Dihydrofolate reductase from a Bacteroidales bacterium is the target.

Target sequence: MIINNLAMIVAIAKNGAIGRKNELLWHIPEDLKYFKETTSGHPVIMGWNTWLSLPKKPLPNRTNIIISYENQCLEGCIVFNNIKDCLEYVKTQDTTCFIMGGASIYKQLIDYTNRLYITWIDEACYDADVFFPIEKIEEFSLVSTKNMYSEKTKLMLSFNIYER

Starting binder sequence: DKKGVYKDLLELFENGNMEYEKIASIFKKHGYSEKELVYAEILYEFWQEGEEELVALFIASLR

Predicted complex (target, then binder):
Amino acid sequence: MIINNLAMIVAIAKNGAIGRKNELLWHIPEDLKYFKETTSGHPVIMGWNTWLSLPKKPLPNRTNIIISYENQCLEGCIVFNNIKDCLEYVKTQDTTCFIMGGASIYKQLIDYTNRLYITWIDEACYDADVFFPIEKIEEFSLVSTKNMYSEKTKLMLSFNIYER
Amino acid sequence: DKKGVYKDLLELFENGNMEYEKIASIFKKHGYSEKELVYAEILYEFWQEGEEELVALFIASLR
Repeated sequence: MIINNLAMIVAIAKNGAIGRKNELLWHIPEDLKYFKETTSGHPVIMGWNTWLSLPKKPLPNRTNIIISYENQCLEGCIVFNNIKDCLEYVKTQDTTCFIMGGASIYKQLIDYTNRLYITWIDEACYDADVFFPIEKIEEFSLVSTKNMYSEKTKLMLSFNIYER
Repeated sequence: DKKGVYKDLLELFENGNMEYEKIASIFKKHGYSEKELVYAEILYEFWQEGEEELVALFIASLR
């Protein structure tokens, strides 16, 4: 069942790559600005390892929702130990909830997701070992594209929005 | 191997001492090339603009 206020936000290389050895492949200031602007004021959903990676927790101006399969009690955020309870919470929200990763969370939740905010990076990473389920994107329709050149990183970016 | 950059940048960030030379030194210590010192420029510019969240997100992207 697709949840009409559940979205994903992710940056993806041409070949579907999002990571290598537990690190992000690309460090792009324009994409980080886009992430902050798009998700501010909205709940964000992340896995435990993504939460641990944040130097400053929780992300400000956003309800931080953590999916952890071990029982966790964290100040300043909402923790679910299963996907069902997280999705029931999402349904009670009157605004878009953004899934921000990692790869396991993207794979587990994409079938419930109504909208994809994808930053396509116009380069491939052939030694990547973490991927977004890009075959699922075919089930969505492209509704918005904004192209940009990142001067400092020398990368072409496409900020795409897909809906179904 | 670039694995230690995250920890050293995190310590610098927590101390509030994000000077360009210190950031660049951390990247050089961890084997980043001169071309990759653009990352130090990005972090320093975010810090100078008061964009503390973007500094943190950039550091998280390096873990």

Nothing here has been tested in the laboratory: the structures are computed, and every effect on binding is a model's prediction.

### Trial 1: F46W

The first substitution is F46W, in the binder's helix 3. In the starting design, which serves as the first baseline, F46 packs against the target's P29 and K33. Tryptophan keeps the aromatic character but is larger.

What is modeled here is a swap of one aromatic residue for another, and it appears to impair binding to the target. The baseline stays as it is. W46 still rests on P29 but no longer packs on K33. A likely reason is size: the larger ring system may not fit the space that phenylalanine fills.

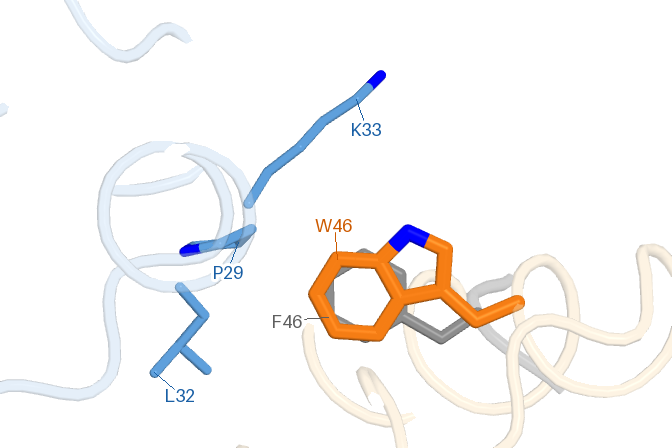
Close-up of F46W, with the old side chain in gray, the new one in orange and the target's P29, L32 and K33 in blue. These views use one predicted model apiece and draw its polar contacts as dashes; the text goes by what most predictions agree on, which may be fewer bonds.

### Trial 2: E51M

E51 lies in the loop just before the binder's helix 4, where its negative charge forms a salt bridge with the target's K36. E51M replaces it with a side chain of similar length that is uncharged and hydrophobic.

E51M is worth a look because it is predicted to weaken binding, so the baseline is kept. M51 packs on the target's K33 instead, and the salt bridge is gone. Elsewhere, Y6 loses its hydrogen bond to the backbone of S53, L57 no longer packs on L32, and R63 trades a hydrogen bond to S53 for one to the backbone of L52. The lost charge pairing with K36 is a plausible cause, though the other changes may contribute.

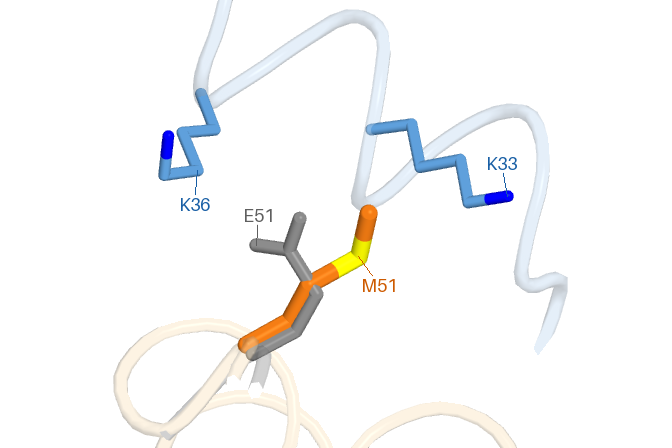
Close-up of E51M beside the target's K33 and K36.

### Trial 3: D1M

D1 is the binder's first residue, in a flexible end with no steady contact to the target. D1M exchanges its negative charge for a hydrophobic side chain.

Here is how the D1M variant fares: it is predicted to bind about as well as the baseline, which is retained. M1 makes no steady contact either. At the far end of the binder, the backbone hydrogen bond from S61 to H27 and the R63 hydrogen bond to S53 disappear, while R63 now packs on L52. With no contact at position 1 before or after, a small effect is unsurprising.

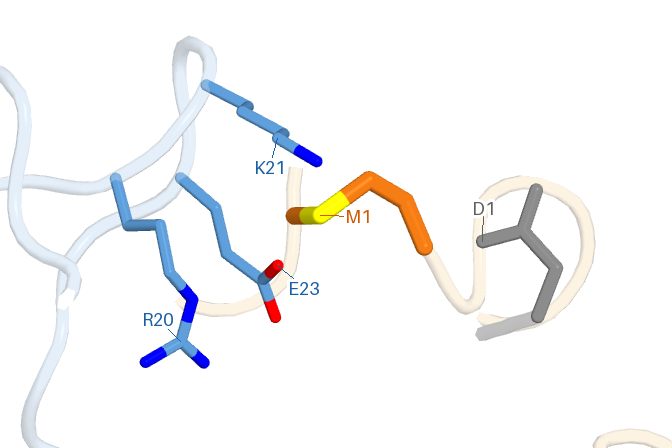
Close-up of D1M, with the old binder laid onto the new pose and the target's R20, K21 and E23 drawn.

### Trial 4: E53N

E53 sits at the start of helix 4. It packs on the target's K36 and P60 and forms a salt bridge with R62. E53N puts a shorter, polar, uncharged side chain in its place.

What is modeled is the loss of both charge and length, and it appears to impair binding severely. The baseline does not change. N53 packs on K56 and L59 instead, leaving K36, P60 and R62. The disturbance spreads: V38 no longer packs on K152, E51 loses its salt bridge with K36, and A60 comes away from P55, although F46 gains contact with L32. Asparagine is too short to replace glutamate's contacts, which probably accounts for part of the drop.

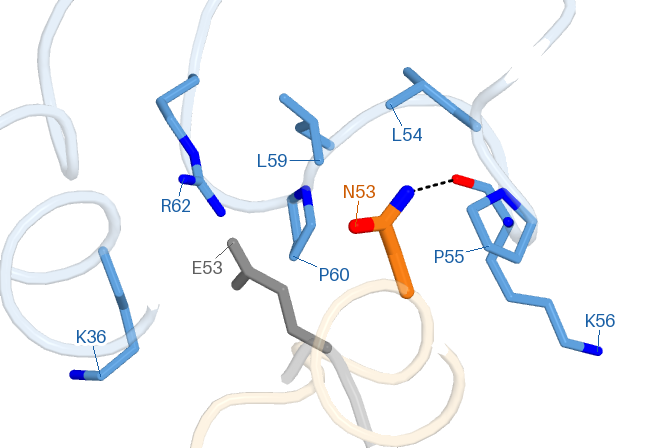
Close-up of E53N, with the target's K36, L54, P55, K56, L59, P60 and R62 drawn.

### Trial 5: E53F

The same position is now given a large aromatic side chain. E53F again starts from glutamate, with its packing on K36 and P60 and its salt bridge with R62.

This variant is worth a look because it is predicted to bind worse, and the baseline stands. F53 actually touches more of the target, packing on F35, K36, L59, P60 and R62. The salt bridge is lost, however, as are the S61 backbone hydrogen bond to H27 and the R63 hydrogen bond to S53. More contact does not mean better predicted binding here, and the contacts alone do not settle why.

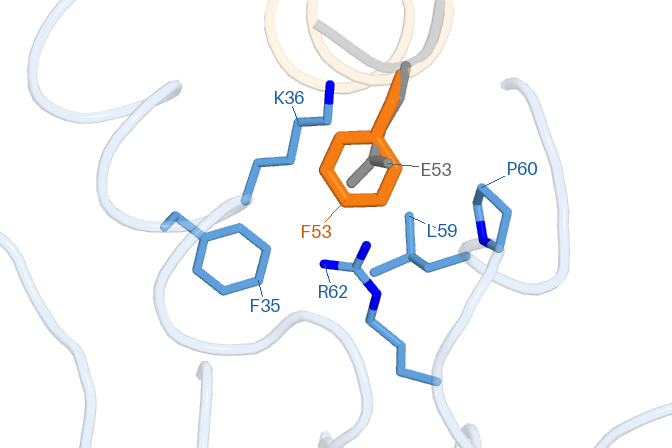
Close-up of E53F among the target's F35, K36, L59, P60 and R62.

### Trial 6: E51D

Back in the loop before helix 4, E51D keeps the negative charge that pairs with the target's K36 but shortens the side chain by one carbon.

The E51D variant, for its part, is predicted to bind about the same, so the baseline carries on unchanged. D51 still forms the salt bridge with K36, and no other contact shifts. Set beside E51M, this suggests that the charge at position 51 matters more than the exact length of the side chain carrying it.

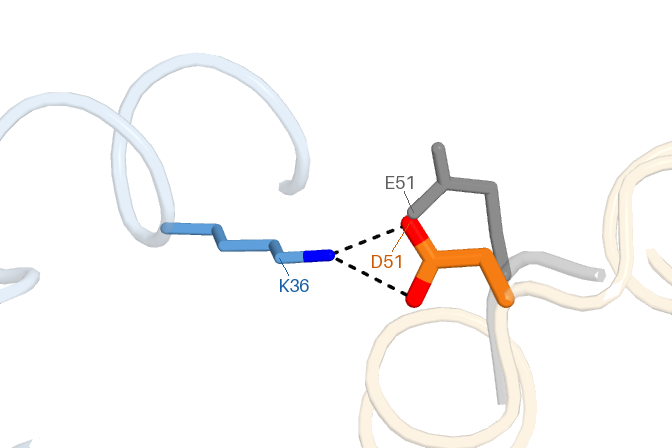
Close-up of E51D facing the target's K36.

### Trial 7: I42F

I42, in the middle of the binder's helix 3, packs on the target's P29 and K152. I42F replaces a branched aliphatic side chain with a bulkier aromatic one.

What is modeled is a gain in size at a buried contact, and it appears to impair binding to the target. The baseline remains. F42 keeps P29 and K152 and adds T153, but its neighbors suffer: V38 no longer packs on K152, E41 loses its salt bridge with the same lysine, and A60 leaves P55. R63 gains packing on L52. The extra bulk probably crowds the contacts around K152.

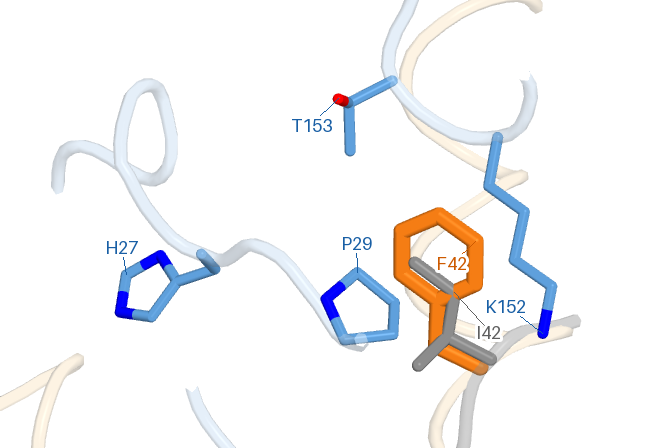
Close-up of I42F, with the target's H27, P29, K152 and T153 drawn.

### Trial 8: F46Y

Position 46 returns, with F46 still packing on the target's P29 and K33. F46Y retains the ring and adds a polar hydroxyl group.

F46Y is worth a look because it is predicted to bind far worse, and the baseline holds. Y46 gains a hydrogen bond to the backbone of P29 and still packs on that residue, but it loses K33. Elsewhere, L57 leaves L32, A60 moves from P55 to S53, and the S61 backbone hydrogen bond to H27 vanishes. The hydroxyl group probably sits poorly in a place that suits a plain hydrophobic ring, and one new hydrogen bond does not make up for it.

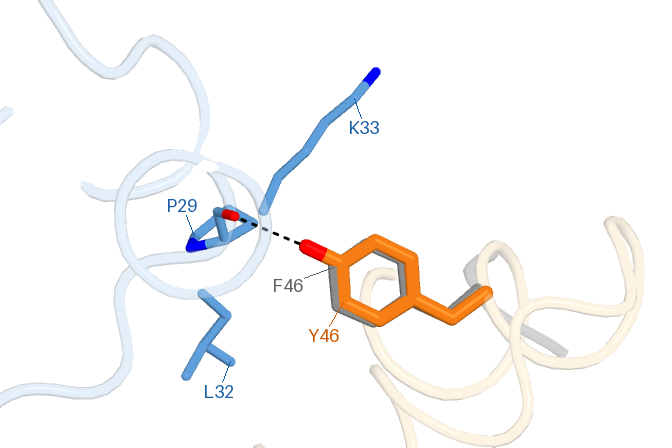
Close-up of F46Y beside the target's P29, L32 and K33.

### Trial 9: S61T

S61 lies near the end of helix 4. It packs on the target's L24 and hydrogen bonds to H27, both through its backbone and through a second bond. S61T keeps the hydroxyl group and adds one methyl group.

As for the S61T variant, it is predicted to bind the target better, and it becomes the new baseline. T61 keeps both hydrogen bonds and the packing on L24, and now packs on H27 as well. R63 loses its hydrogen bond to S53. The likely benefit is the added methyl group, which brings hydrophobic contact without giving up the polar one.

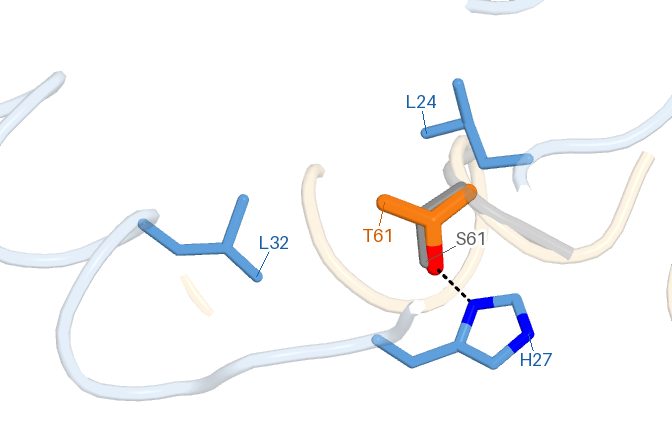
Close-up of S61T with the target's L24, H27 and L32.

### Trial 10: L62F

Next to T61, still in helix 4, L62 packs on the target's H27. L62F, made on the S61T baseline, replaces an aliphatic side chain with an aromatic one.

What is modeled is a ring in place of a branched chain, and it appears to enhance binding to the target. The baseline now carries S61T/L62F. F62 packs on H27, just as leucine did, while Y6 loses its hydrogen bond to the backbone of S53, and F13 and I59 stop packing on P55. The contact list alone would not foretell a gain; a plausible source is the larger aromatic surface set against the histidine ring.

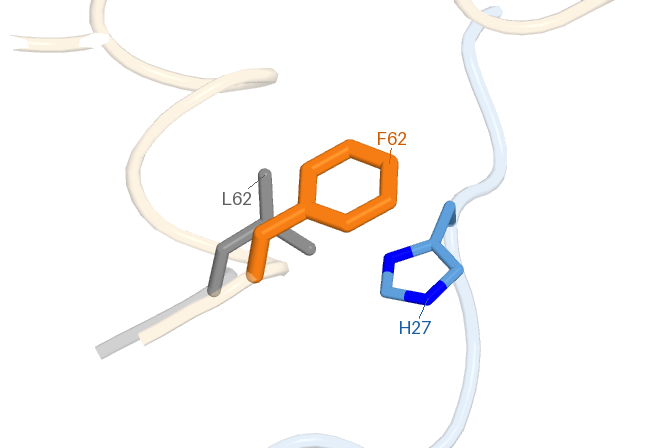
Close-up of L62F against the target's H27.

### Trial 11: E53Q

Position 53 is tried again on the new baseline, where E53 still packs on K36 and P60 and pairs with R62. E53Q keeps the side chain's length and polarity but removes its charge.

E53Q is worth a look because it is predicted to impair binding, leaving the baseline in place. Q53 packs on the same two residues, and a hydrogen bond to R62 takes the place of the salt bridge. Since nothing else changes, the weaker pairing with the positively charged arginine is the natural suspect.

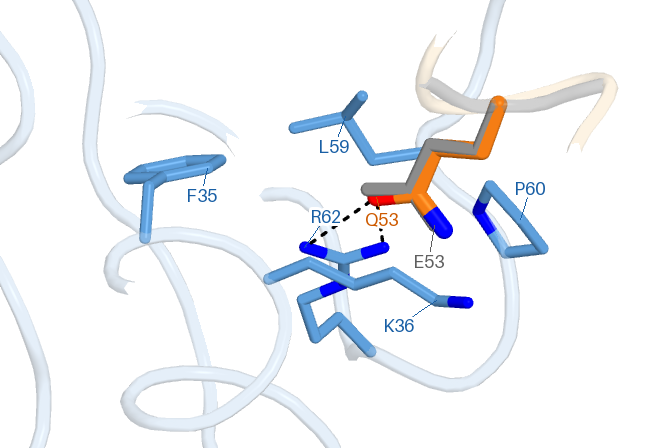
Close-up of E53Q, with the target's F35, K36, L59, P60 and R62 drawn.

### Trial 12: R63Y

R63 is the binder's last residue, in the loop after helix 4. In the current baseline it only packs on the target's S53. R63Y swaps a long, positively charged side chain for an aromatic one.

With the R63Y variant, the prediction is tighter binding, and the baseline becomes S61T/L62F/R63Y. Y63 packs on both L52 and S53. Y6 regains its hydrogen bond to the backbone of S53 and packs on that residue too, and F13 returns to P55, while A60 leaves it. The aromatic ring probably suits this small, partly hydrophobic patch better than a charged chain does.

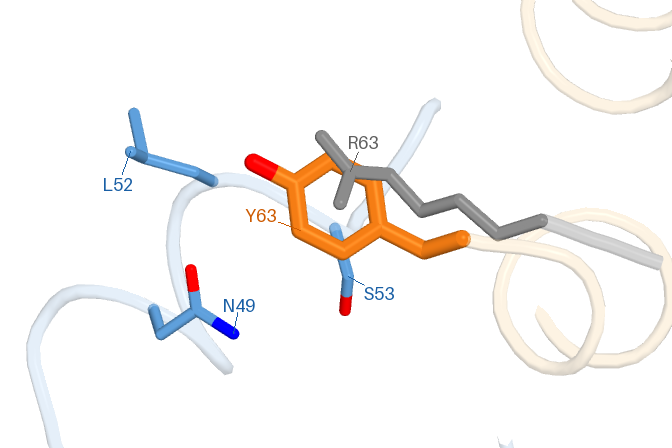
Close-up of R63Y near the target's N49, L52 and S53.

### Trial 13: E53I

E53I places a branched aliphatic side chain where E53 packs on the target's K36 and P60 and forms its salt bridge with R62.

What is modeled is a hydrophobic residue in place of a charged one, and it appears to leave binding essentially unaffected. The baseline stays. I53 packs only on P60, but E52 now packs on K56 and L57 on L59. Hydrophobic contact may be offsetting the lost salt bridge, which would mean that a charge at position 53 is useful but not essential.

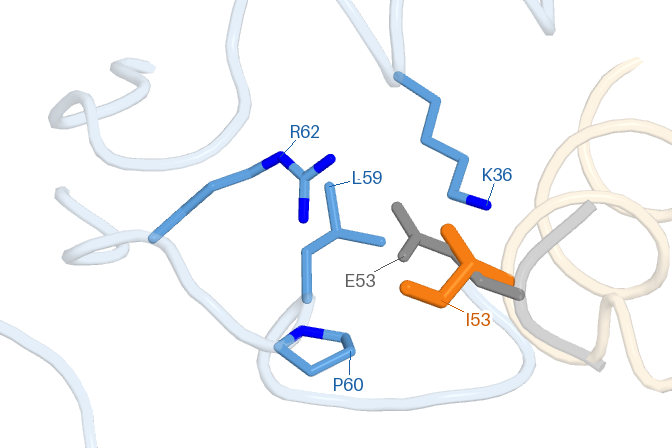
Close-up of E53I, with the target's K36, L59, P60 and R62 drawn.

### Trial 14: F62K

F62, adopted earlier, packs on the target's H27. F62K replaces its ring with a long, positively charged chain.

F62K is worth a look because it is predicted to impair binding drastically, and the baseline is kept. The binder settles in a shifted pose, with K62 making only slight contact with F35, T50 and M100. Y6 now hydrogen bonds to H27 but loses S53, and F46 trades K33 for L32. Lysine offers no aromatic surface for H27, and its charge is probably unwelcome here.

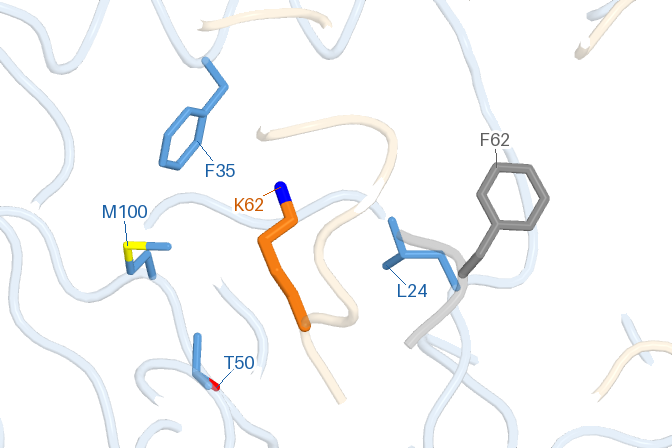
Close-up of F62K, with the old binder laid onto the new pose and the target's L24, F35, T50 and M100 drawn.

### Trial 15: N17E

N17 sits in a loop of the binder, with no steady contact to the target. N17E introduces a negative charge there.

For the N17E variant, predicted binding is about the same, and the baseline is unchanged. E17 makes no steady contact either, and the rest of the interface keeps its contacts. The simplest reading is that this position lies too far from the target to matter much.

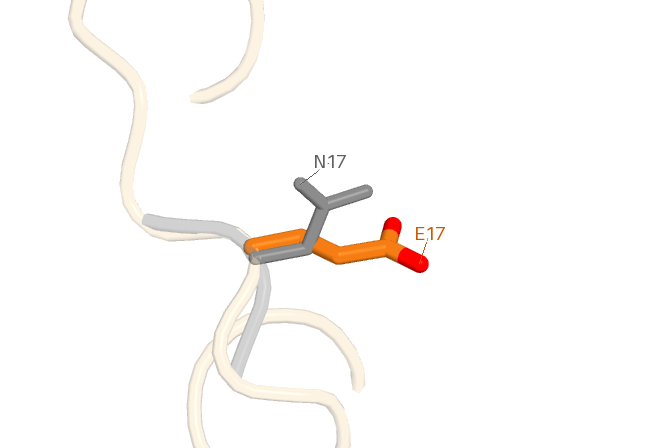
Close-up of N17E, where no target residue is close enough to be drawn.

### Trial 16: F62N

F62N tests position 62 once more, replacing the ring that packs on the target's H27 with a small, polar, uncharged side chain.

What is modeled is the removal of that ring, and it appears to impair binding severely. The baseline stands. The pose shifts again, and N62 has no steady contact with the target. T61 loses its hydrogen bond to H27 and its packing on L32, and L57 also leaves L32; new contacts include backbone hydrogen bonds from F58 to H27 and from T61 to S53. As lysine also fares badly, the common factor is probably the loss of a hydrophobic side chain against H27, not charge alone.

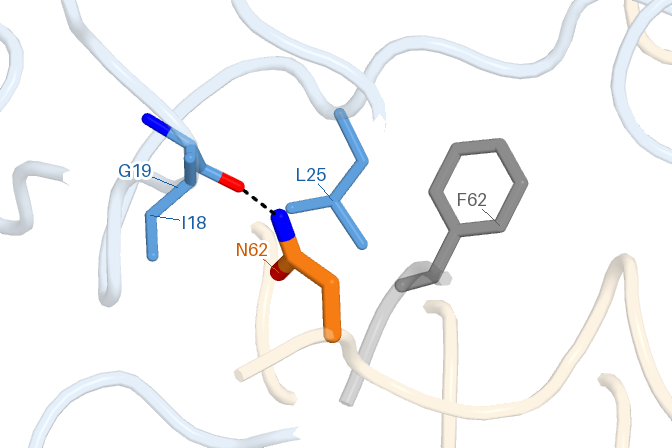
Close-up of F62N, with the old binder laid onto the new pose and the target's I18, G19 and L25 drawn.

### Trial 17: E53V

E53V gives position 53 a smaller branched aliphatic side chain, in place of the glutamate that packs on K36 and P60 and pairs with R62.

E53V is worth a look because it is not predicted to move binding noticeably, so the baseline is final as it stands. V53 keeps the packing on K36 and P60 without the salt bridge, and L57 gains contact with L59. As with isoleucine, hydrophobic packing may compensate for the missing charge.

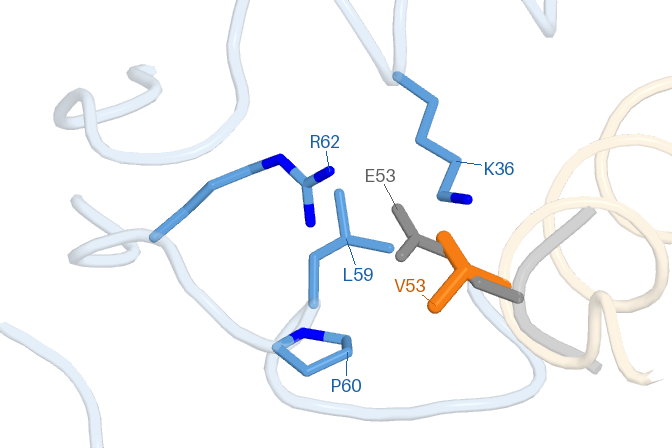
Close-up of E53V beside the target's K36, L59, P60 and R62.

### The final design

The best design carries S61T/L62F/R63Y and is predicted to bind far better than the starting one.

Final binder sequence: DKKGVYKDLLELFENGNMEYEKIASIFKKHGYSEKELVYAEILYEFWQEGEEELVALFIATFY

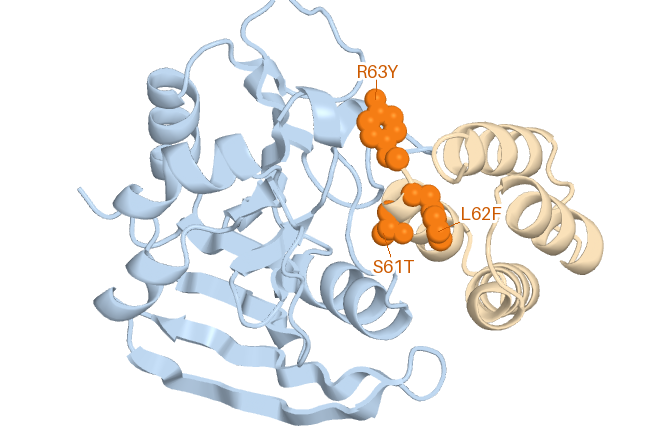
The whole final complex, with the target in pale blue, the binder in pale orange and the side chains that differ from the start as orange spheres.

### What this target wants from a binder

The predictions favor a binder whose last helix ends in a snug, mostly hydrophobic contact with the target's H27, L24, L52 and S53. Position 61 does best with a small side chain that pairs a hydroxyl with a methyl group. Position 62 wants a hydrophobic side chain, preferably aromatic; polar or charged ones are predicted to be very costly. Position 63 favors tyrosine over arginine.

On helix 3, position 46 favors plain phenylalanine against P29 and K33, since both a larger ring and a hydroxylated one are predicted to do worse. Position 42 favors isoleucine over bulkier phenylalanine.

The target's lysines call for acidic partners. At position 51, either acid serves opposite K36, while methionine does not. E41 and E45 pair with K152, and E52 with K56, but none of these three was varied, so their importance is inferred from contacts alone.

Position 53 is subtler. Glutamate, isoleucine and valine are predicted to be about equal, while asparagine, glutamine and phenylalanine fall short. The isoleucine and valine results come from a later baseline than those for asparagine and phenylalanine, so that comparison is not exact. Positions 1 and 17, which do not touch the target, offer little to gain from the changes tried.

Above all, the predictions warn against counting contacts: a substitution can add some and still be expected to weaken binding if it adds bulk or disturbs its neighbors.